User: The target is a DRBM domain-containing protein from Jaapia argillacea MUCL 33604.

Target sequence: MSRAPTNRTLLNNLLQETGDSGKLSWEDEEFPPKHSPEWISKVLINGVEYGVGKGVNKNQARENAAGRAVEAIRKDRAEKAARG

Starting nanobody, numbered sequentially: QVQLQESGGGLVQAGGSLTLSCAVSGLTSPLIPRGWFRQAPGKEREFVAAIFVIVDSTYYTDSVKGRFTISRDNAKNTVFLQMNSLKPEDTAVYYCAAGTSIRRNGILRAEFYDYWGQGTQVTVSS

Structure prediction before any mutation:
């Protein structure tokens, strides 16, 4: 098992399924102290927040945010399918 | 629909203490930046304190440093402002605020925040 897909890869795949790959954007912010910072990253799709994550660096925060966005997209799609 | 509700205001003698609370409702996930502003009669609304609730990064205007402490509950639905060593110049309507942006450089400005409470009066008598 050399690698599992990252949350960002899963997110990109979900967006490709609906033609929304170009609508993805990020907010990232670093918080003190400088020697041991925390990062928050937010995933937006077409300007709407789909996930927020924190991490010890930007990549980790984005991965966690992407994981939240994957969960949110899957839930939204399941709810829409249930309504018909 | 997001709603913010302040509580804990009142009349207190100089040197006294009050704790303000701000509860956020109407969301499935918490708003991360939370702030307190105040407005005295005839004055502009001014920044008091703020917190990014996920990382507990805190900010204070100079006049309240060491006297006021901003904090939050475990669920991050409620933010508190502990006000100690109160002075008559702290008399104001205190407003809580919440925003959606995580950019730190705007946290002192009122336009950074998207949602506002109705305000709670704090009166400090001499």
């Amino acid at each position: 098992m050399s690698r599992a897909p990252t949350n960002r890869t899963l997110l990109n795949n979900l967006l490709q399924e609906t033609g929304d790959s170009g609508k993805l954007s990020w907010e990232d912010e670093e918080f003190p102290p400088k020697h041991s910072p925390e990062w928050i990253s937010k995933v937006l799709i077409n300007g709407v927040e789909y996930g927020v994550g924190k991490g010890v660096n930007k990549n980790q925060a984005r991965e966690n945010a992407a994981g939240r966005a994957v969960e949110a997209i899957r839930k939204d799609r399941a709810e829409k399918a249930a309504r018909g | 629909q997001v709603q913010l509700q302040e509580s804990g205001g009142g009349l207190v003698q100089a040197g006294g203490s009050l704790t303000l609370s701000c509860a956020v409702s109407g969301l499935t996930s918490p708003l991360i930046p939370r702030g307190w502003f105040r407005q005295a009669p005839g004055k502009e609304r001014e920044f008091v304190a703020a917190i990014f609730v996920i990382v507990d990064s805190t900010y204070y205007t100079d006049s309240v440093k060491g006297r006021f402490t901003i904090s939050r509950d475990n669920a991050k639905n409620t933010v508190f402002l502990q006000m100690n060593s109160l002075k008559p110049e702290d008399t104001a309507v205190y407003y809580c605020a919440a925003g959606t942006s995580i950019r730190r450089n705007g946290i002192l400005r009122a336009e950074f925040y998207d949602y506002w409470g109705q305000g709670t009066q704090v009166t400090v008598s001499s």

Model: Every structure and verdict here comes from prediction, not from measured affinity.

User: What does p.Ser29Glu/p.Pro30Leu/p.Ile54Leu do to the nanobody?

Model: In CDR1, Ser29 grazes target Glu49 and Pro30 has no stable partner; in CDR2, Ile54 rests on target Ile40 and Lys54. The variant is superior by the score and becomes the reference, the design to beat. Glu29 forms a salt bridge with target Arg68, Leu30 meets target Glu49 and Gly51, and Leu54 adds a backbone hydrogen bond to target Lys54. Binder Thr100 also gains target Glu49, while Ile102 loses target Lys42. The broader interface probably helps, though no mutation can be credited individually.

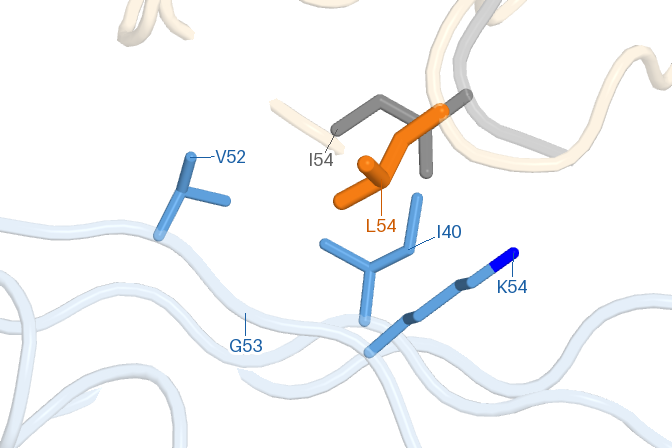
p.Ile54Leu beside target Ile40, Val52, Gly53 and Lys54, with the old side chain gray, the new one orange and the target blue. In every panel, a dashed line is a polar contact in that particular model; the text counts only contacts that most of the models share.

User: How about p.Phe52Ala/p.Thr100Ile/p.Ser101Asp?

Model: Phe52 in CDR2 lies against target Phe31. In CDR3, Thr100 hydrogen-bonds to target Lys42 and Glu49, and Ser101 brushes target Glu27 and Lys42. The predicted effect is strongly negative, with no reliable docking. Losing an aromatic ring and a hydrogen-bonding hydroxyl could each contribute.

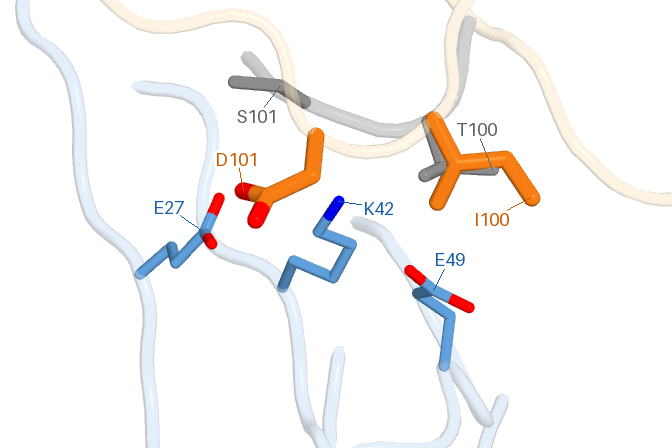
p.Thr100Ile/p.Ser101Asp overlaid on the reference pose, near target Glu27, Lys42 and Glu49.

User: And p.Leu108Asn/p.Asp114Gln?

Model: Neither CDR3 residue has a lasting target contact. The pair is predicted to be neutral, so the reference stays. The replacements are also out of contact, which likely explains the tolerance, although Ile102 regains target Lys42.

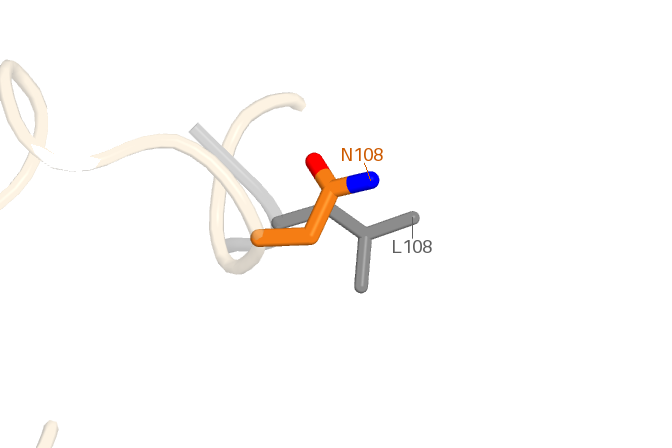
p.Leu108Asn, with no target residue close enough to draw.

User: What happens with p.Glu29Asp/p.Leu54Phe/p.Ser57Asp?

Model: Glu29 pairs with target Arg68, Leu54 sits on target Ile40, Gly53 and Lys54, and Ser57 in CDR2 touches target Phe31. This variant is far inferior by the score, and its placement is uncertain. The shorter acid may miss the arginine, the ring may crowd its site, or Asp57 may suit an aromatic neighbor poorly.

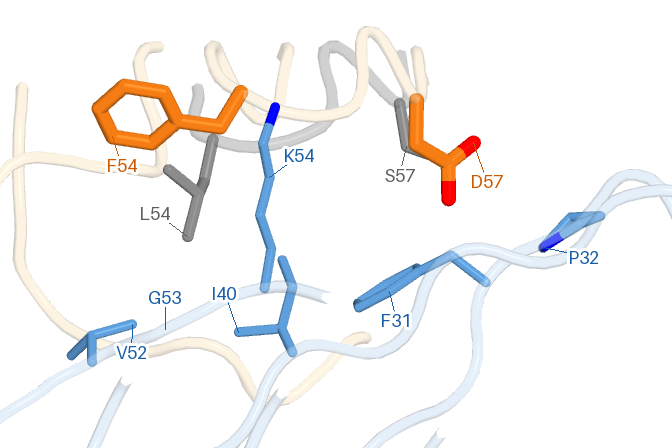
p.Leu54Phe/p.Ser57Asp with target Phe31, Ile40, Val52 and Lys54.

User: What about p.Leu54Asp/p.Asn105His?

Model: Leu54 covers target Ile40, while Asn105 in CDR3 has no regular partner. The combination is predicted to be highly deleterious, leaving no dependable pose. Burying a carboxylate against a hydrophobic side chain is the likelier cause.

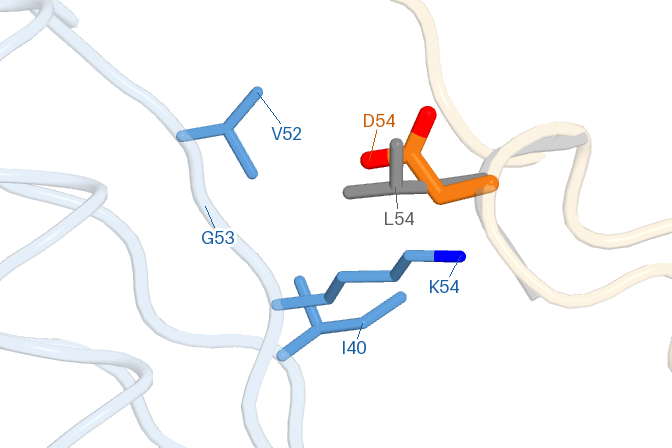
p.Leu54Asp overlaid on the reference pose, near target Ile40, Val52 and Lys54.

User: How does p.Ile102Val/p.Arg104Asn fare?

Model: Both sit in CDR3. Ile102 spans target Glu27 to Glu29, Ile40 and Ser41. Arg104 lies along target Phe31 and Pro32, forms a salt bridge with target Glu29, and makes hydrogen bonds involving the backbone there. The variant is predicted to bind much more weakly. The nanobody shifts and neither replacement holds a contact, suggesting that the original pair anchors the loop.

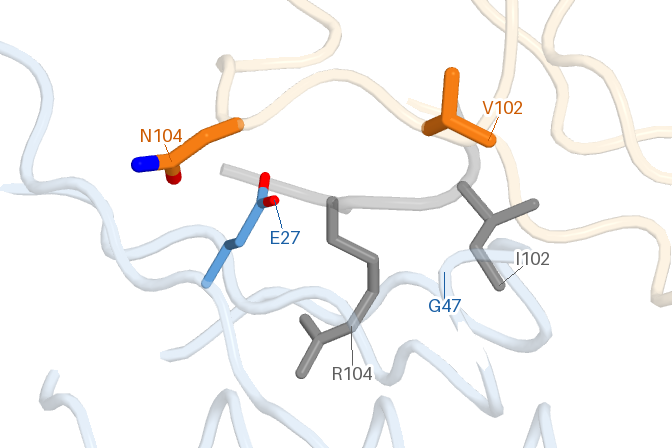
p.Ile102Val/p.Arg104Asn with the old binder overlaid on the new pose, near target Glu27 and Gly47.

User: And p.Val55His/p.Arg104Asn?

Model: Val55 in CDR2 nestles among target Phe31, Glu38 and Ile40, and Arg104 grips the target strand around Glu29. The pair is predicted to be very harmful, and no convincing complex emerges. Asparagine lacks arginine's reach and charge, and histidine may be too bulky.

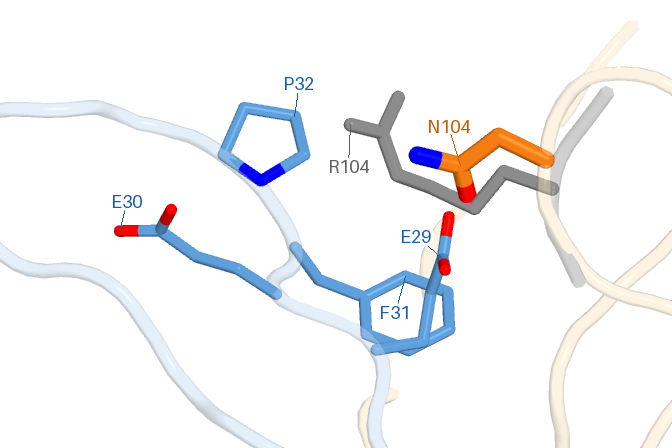
p.Arg104Asn overlaid on the reference pose, beside target Glu29 to Pro32.

User: What does p.Phe52Val/p.Ile102Tyr do?

Model: Phe52 contacts target Phe31, and Ile102 sits between the target strands carrying Glu27 and Ile40. By the score, the result is markedly inferior. Val52 still reaches target Phe31, and Tyr102 hydrogen-bonds to the target backbone at Glu27, Ile40 and Lys42. However, Ser57 loses target Phe31 and Arg104 loses its backbone-mediated hydrogen bonds, so the new bonds may come at the expense of neighboring fit.

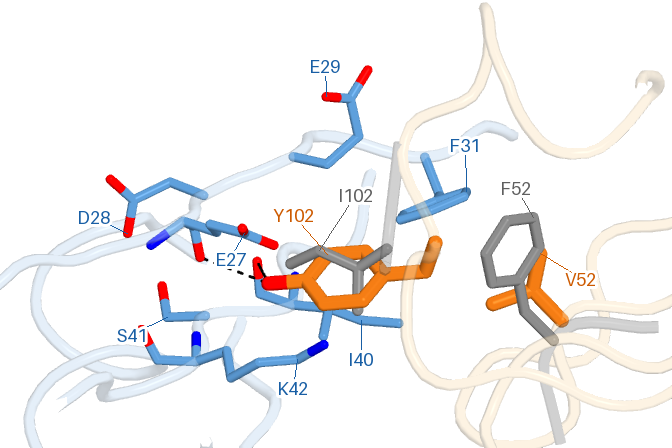
p.Ile102Tyr/p.Phe52Val with target Glu27, Phe31, Ile40 and Lys42.

User: How about p.Arg103Glu/p.Arg104Glu/p.Asn105Leu?

Model: Both arginines pair with target Glu29, and Arg103 also bonds to the backbone of target Asp28; Asn105 has no steady partner. The predicted effect is sharply negative, without a trustworthy pose. Glutamates facing this acidic strand probably turn attraction into repulsion.

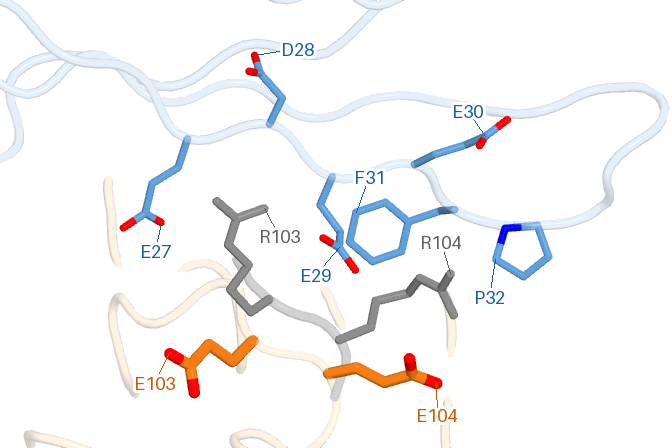
p.Arg103Glu/p.Arg104Glu overlaid on the reference pose, along target Glu27 to Pro32.

User: What about p.Ile32Val/p.Ser101Thr/p.Phe112Val?

Model: Ile32 in CDR1 touches target Val52, Ser101 skims target Glu27 and Lys42, and Phe112 in CDR3 makes no stable contact. This variant is predicted to bind more tightly and becomes the reference. Val32 keeps target Val52, Thr101 only grazes target Lys42, and Val112 remains out of contact. These contacts do not explain the gain.

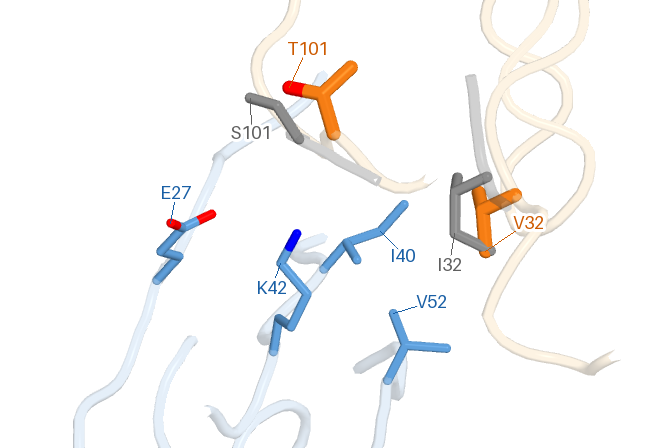
p.Ile32Val/p.Ser101Thr with target Glu27, Ile40, Lys42 and Val52.

User: And p.Phe52Leu/p.Leu54Ile?

Model: Phe52 meets target Phe31, while Leu54 now rests on target Ile40 and Val52 and bonds to target Lys54. The pair is predicted to be strongly deleterious. Leu52 retains target Phe31, but Ile54 loses target Val52, Ser57 loses target Phe31, and Arg103 loses its hydrogen bond and salt bridge. Shape seems to matter here beyond hydrophobicity.

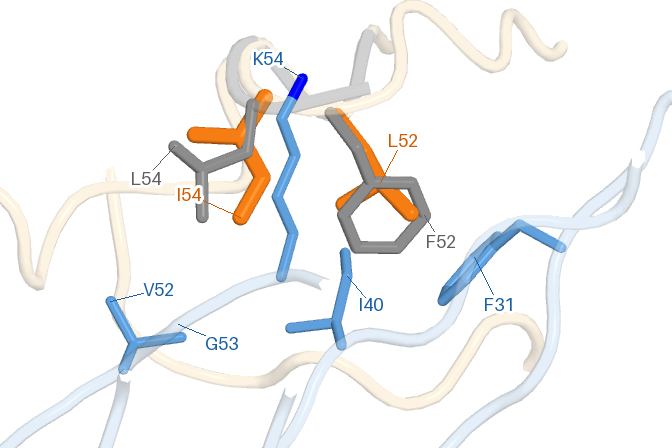
p.Leu54Ile/p.Phe52Leu with target Phe31, Ile40, Val52 and Lys54.

User: What happens with p.Tyr59His/p.Ile102Lys?

Model: Tyr59 in CDR2 only just reaches target Phe31, whereas Ile102 is wedged between target Glu27 to Glu29 and Ile40. The variant scores as far inferior and cannot be placed confidently. Despite the nearby acids, position 102 may need compact nonpolar packing more than positive charge.

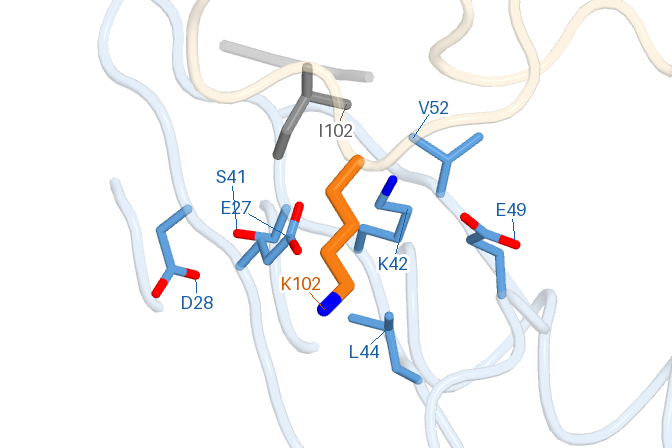
p.Ile102Lys overlaid on the reference pose, near target Glu27, Asp28 and Lys42.

User: How does p.Glu29Leu/p.Leu54Phe/p.Ile102Glu fare?

Model: Binder Glu29 lies against target Arg68, though close to the like-charged target Glu71. Leu54 covers target Ile40 and Val52, and Ile102 adjoins the acidic target strand. Much weaker binding is predicted, with no settled pose. Glu102 plausibly repels those acids, while Leu29 cannot pair with arginine and Phe54 may be oversized.

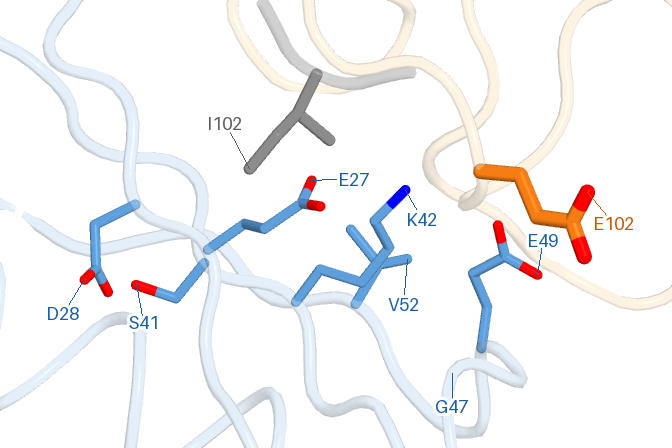
p.Ile102Glu overlaid on the reference pose, near target Glu27, Asp28 and Lys42.

User: And p.Val55Asp/p.Ile102Thr/p.Arg104Phe?

Model: Val55 contacts target Phe31, Glu38, Ile40 and Lys54; Ile102 also touches target Ile40, and Arg104 pairs with target Glu29. The set is predicted to be severely harmful, and docking is unreliable. It likely suffers from putting polar groups on a hydrophobic patch while removing a salt bridge.

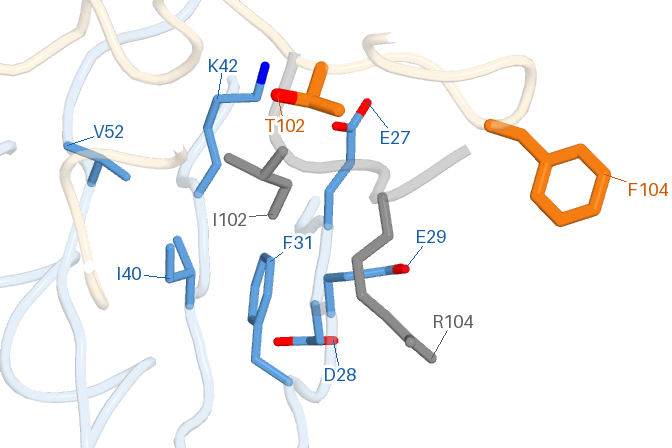
p.Ile102Thr/p.Arg104Phe overlaid on the reference pose, near target Glu29, Phe31 and Ile40.

User: What about p.Phe52Tyr/p.Ile102Trp/p.Arg103Asn?

Model: Phe52 leans on target Phe31, Ile102 lies between the target strands, and Arg103 engages target Asp28 and Glu29. The predicted effect is heavily negative, with no credible pose. Tryptophan may not fit and asparagine gives up the charge; the role of tyrosine's hydroxyl is unclear.

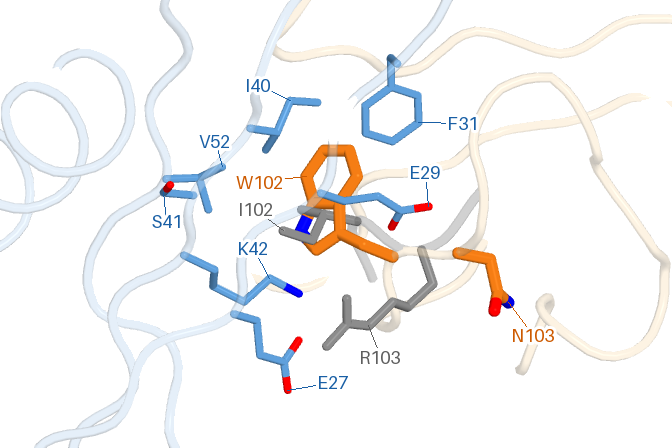
p.Ile102Trp/p.Arg103Asn with target Glu27, Glu29, Phe31 and Ile40.

User: What does p.Phe52Ala/p.Val55Gly/p.Arg104Tyr do?

Model: All of the original residues touch target Phe31, and Arg104 also pairs with target Glu29. The variant is greatly inferior by the score, and its orientation is unresolved. Alanine and glycine probably leave the target's ring uncovered, while tyrosine cannot replace the salt bridge.

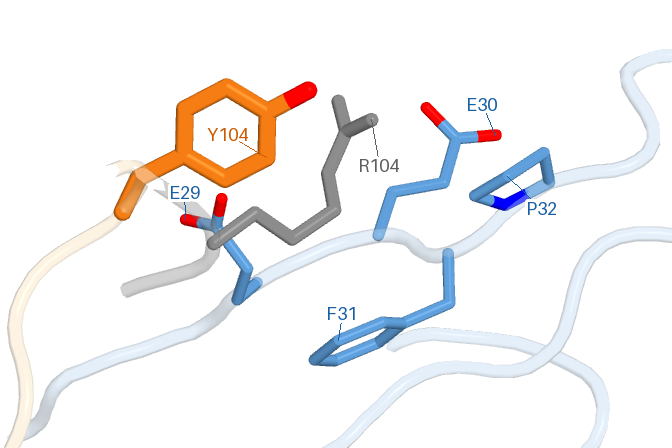
p.Arg104Tyr overlaid on the reference pose, beside target Glu29 to Pro32.

User: How about p.Val55Trp/p.Tyr59Gly/p.Thr101Asp?

Model: Val55 fits against target Phe31 and Ile40, while Tyr59 and Thr101 lightly touch target Phe31 and Lys42, respectively. These mutations are predicted to be very deleterious, yielding no firm pose. Tryptophan may overfill valine's space, and Asp101 could be repelled by target Glu27.

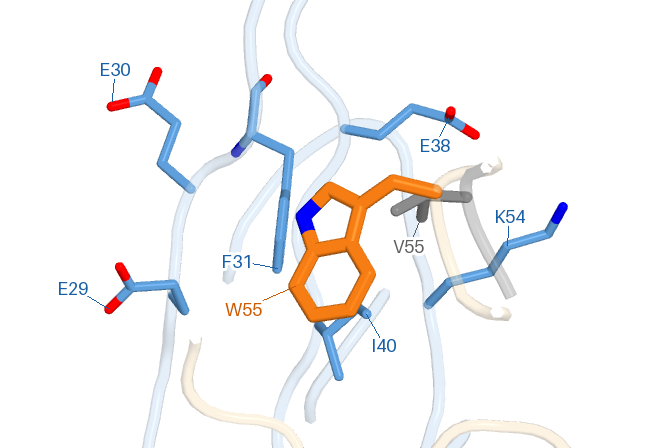
p.Val55Trp overlaid on the reference pose, near target Phe31, Glu38 and Ile40.

User: And p.Pro33Leu/p.Gly106Leu?

Model: Neither Pro33 in CDR1 nor Gly106 in CDR3 has a steady target contact. The pair is predicted to be beneficial and becomes the reference. The leucines make no lasting contact either, but Arg103 gains packing against target Glu27. Replacing proline and glycine might adjust the loops, though the contacts leave the cause open.

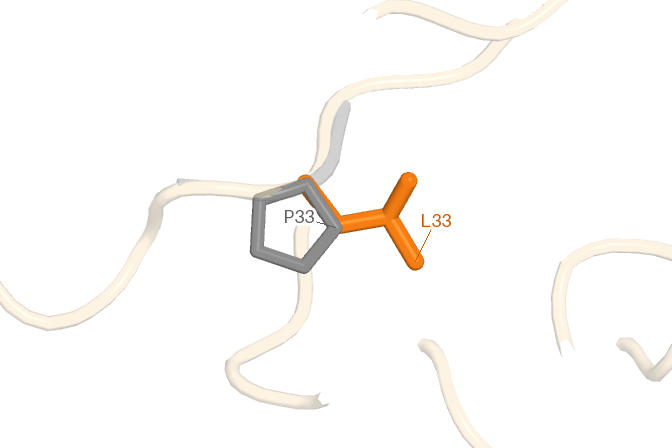
p.Pro33Leu, with no target residue close enough to draw.

User: Which design is best overall?

Model: The one combining the first, tenth and eighteenth steps. It is far superior to the start by the score, with a confidently predicted interface.

Final sequence: QVQLQESGGGLVQAGGSLTLSCAVSGLTELLVLRGWFRQAPGKEREFVAAIFVLVDSTYYTDSVKGRFTISRDNAKNTVFLQMNSLKPEDTAVYYCAAGTTIRRNLILRAEVYDYWGQGTQVTVSS

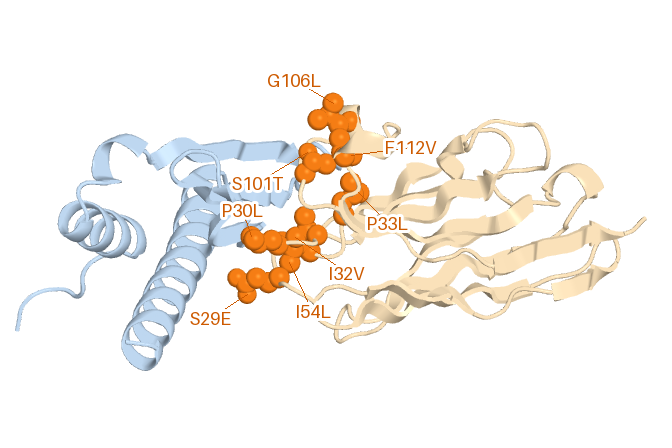
The final complex, with the target pale blue, the binder pale orange and side chains that differ from the start as orange spheres.

User: What does this target want from a binder?

Model: The predictions favor hydrophobic packing on the target's strands, bordered by complementary charges. In CDR3, Ile102 fits between those strands, Arg103 and Arg104 pair with target Glu29 and bond to the nearby backbone, and Thr100 hydrogen-bonds to target Lys42 and Glu49. In CDR2, aromatic Phe52 and small Ser57 meet target Phe31, while aliphatic Leu54 and Val55 cover target Ile40. In CDR1, Leu30 and Val32 rest on target Val52, and acidic Glu29 reaches target Arg68.

The predictions disfavor acids facing the acidic strand, loss of either arginine, and charged or resized side chains at binder positions 52, 54, 55 and 102. Positions with little or no contact offer more room for change. Because every step combines mutations, these individual preferences remain inferences.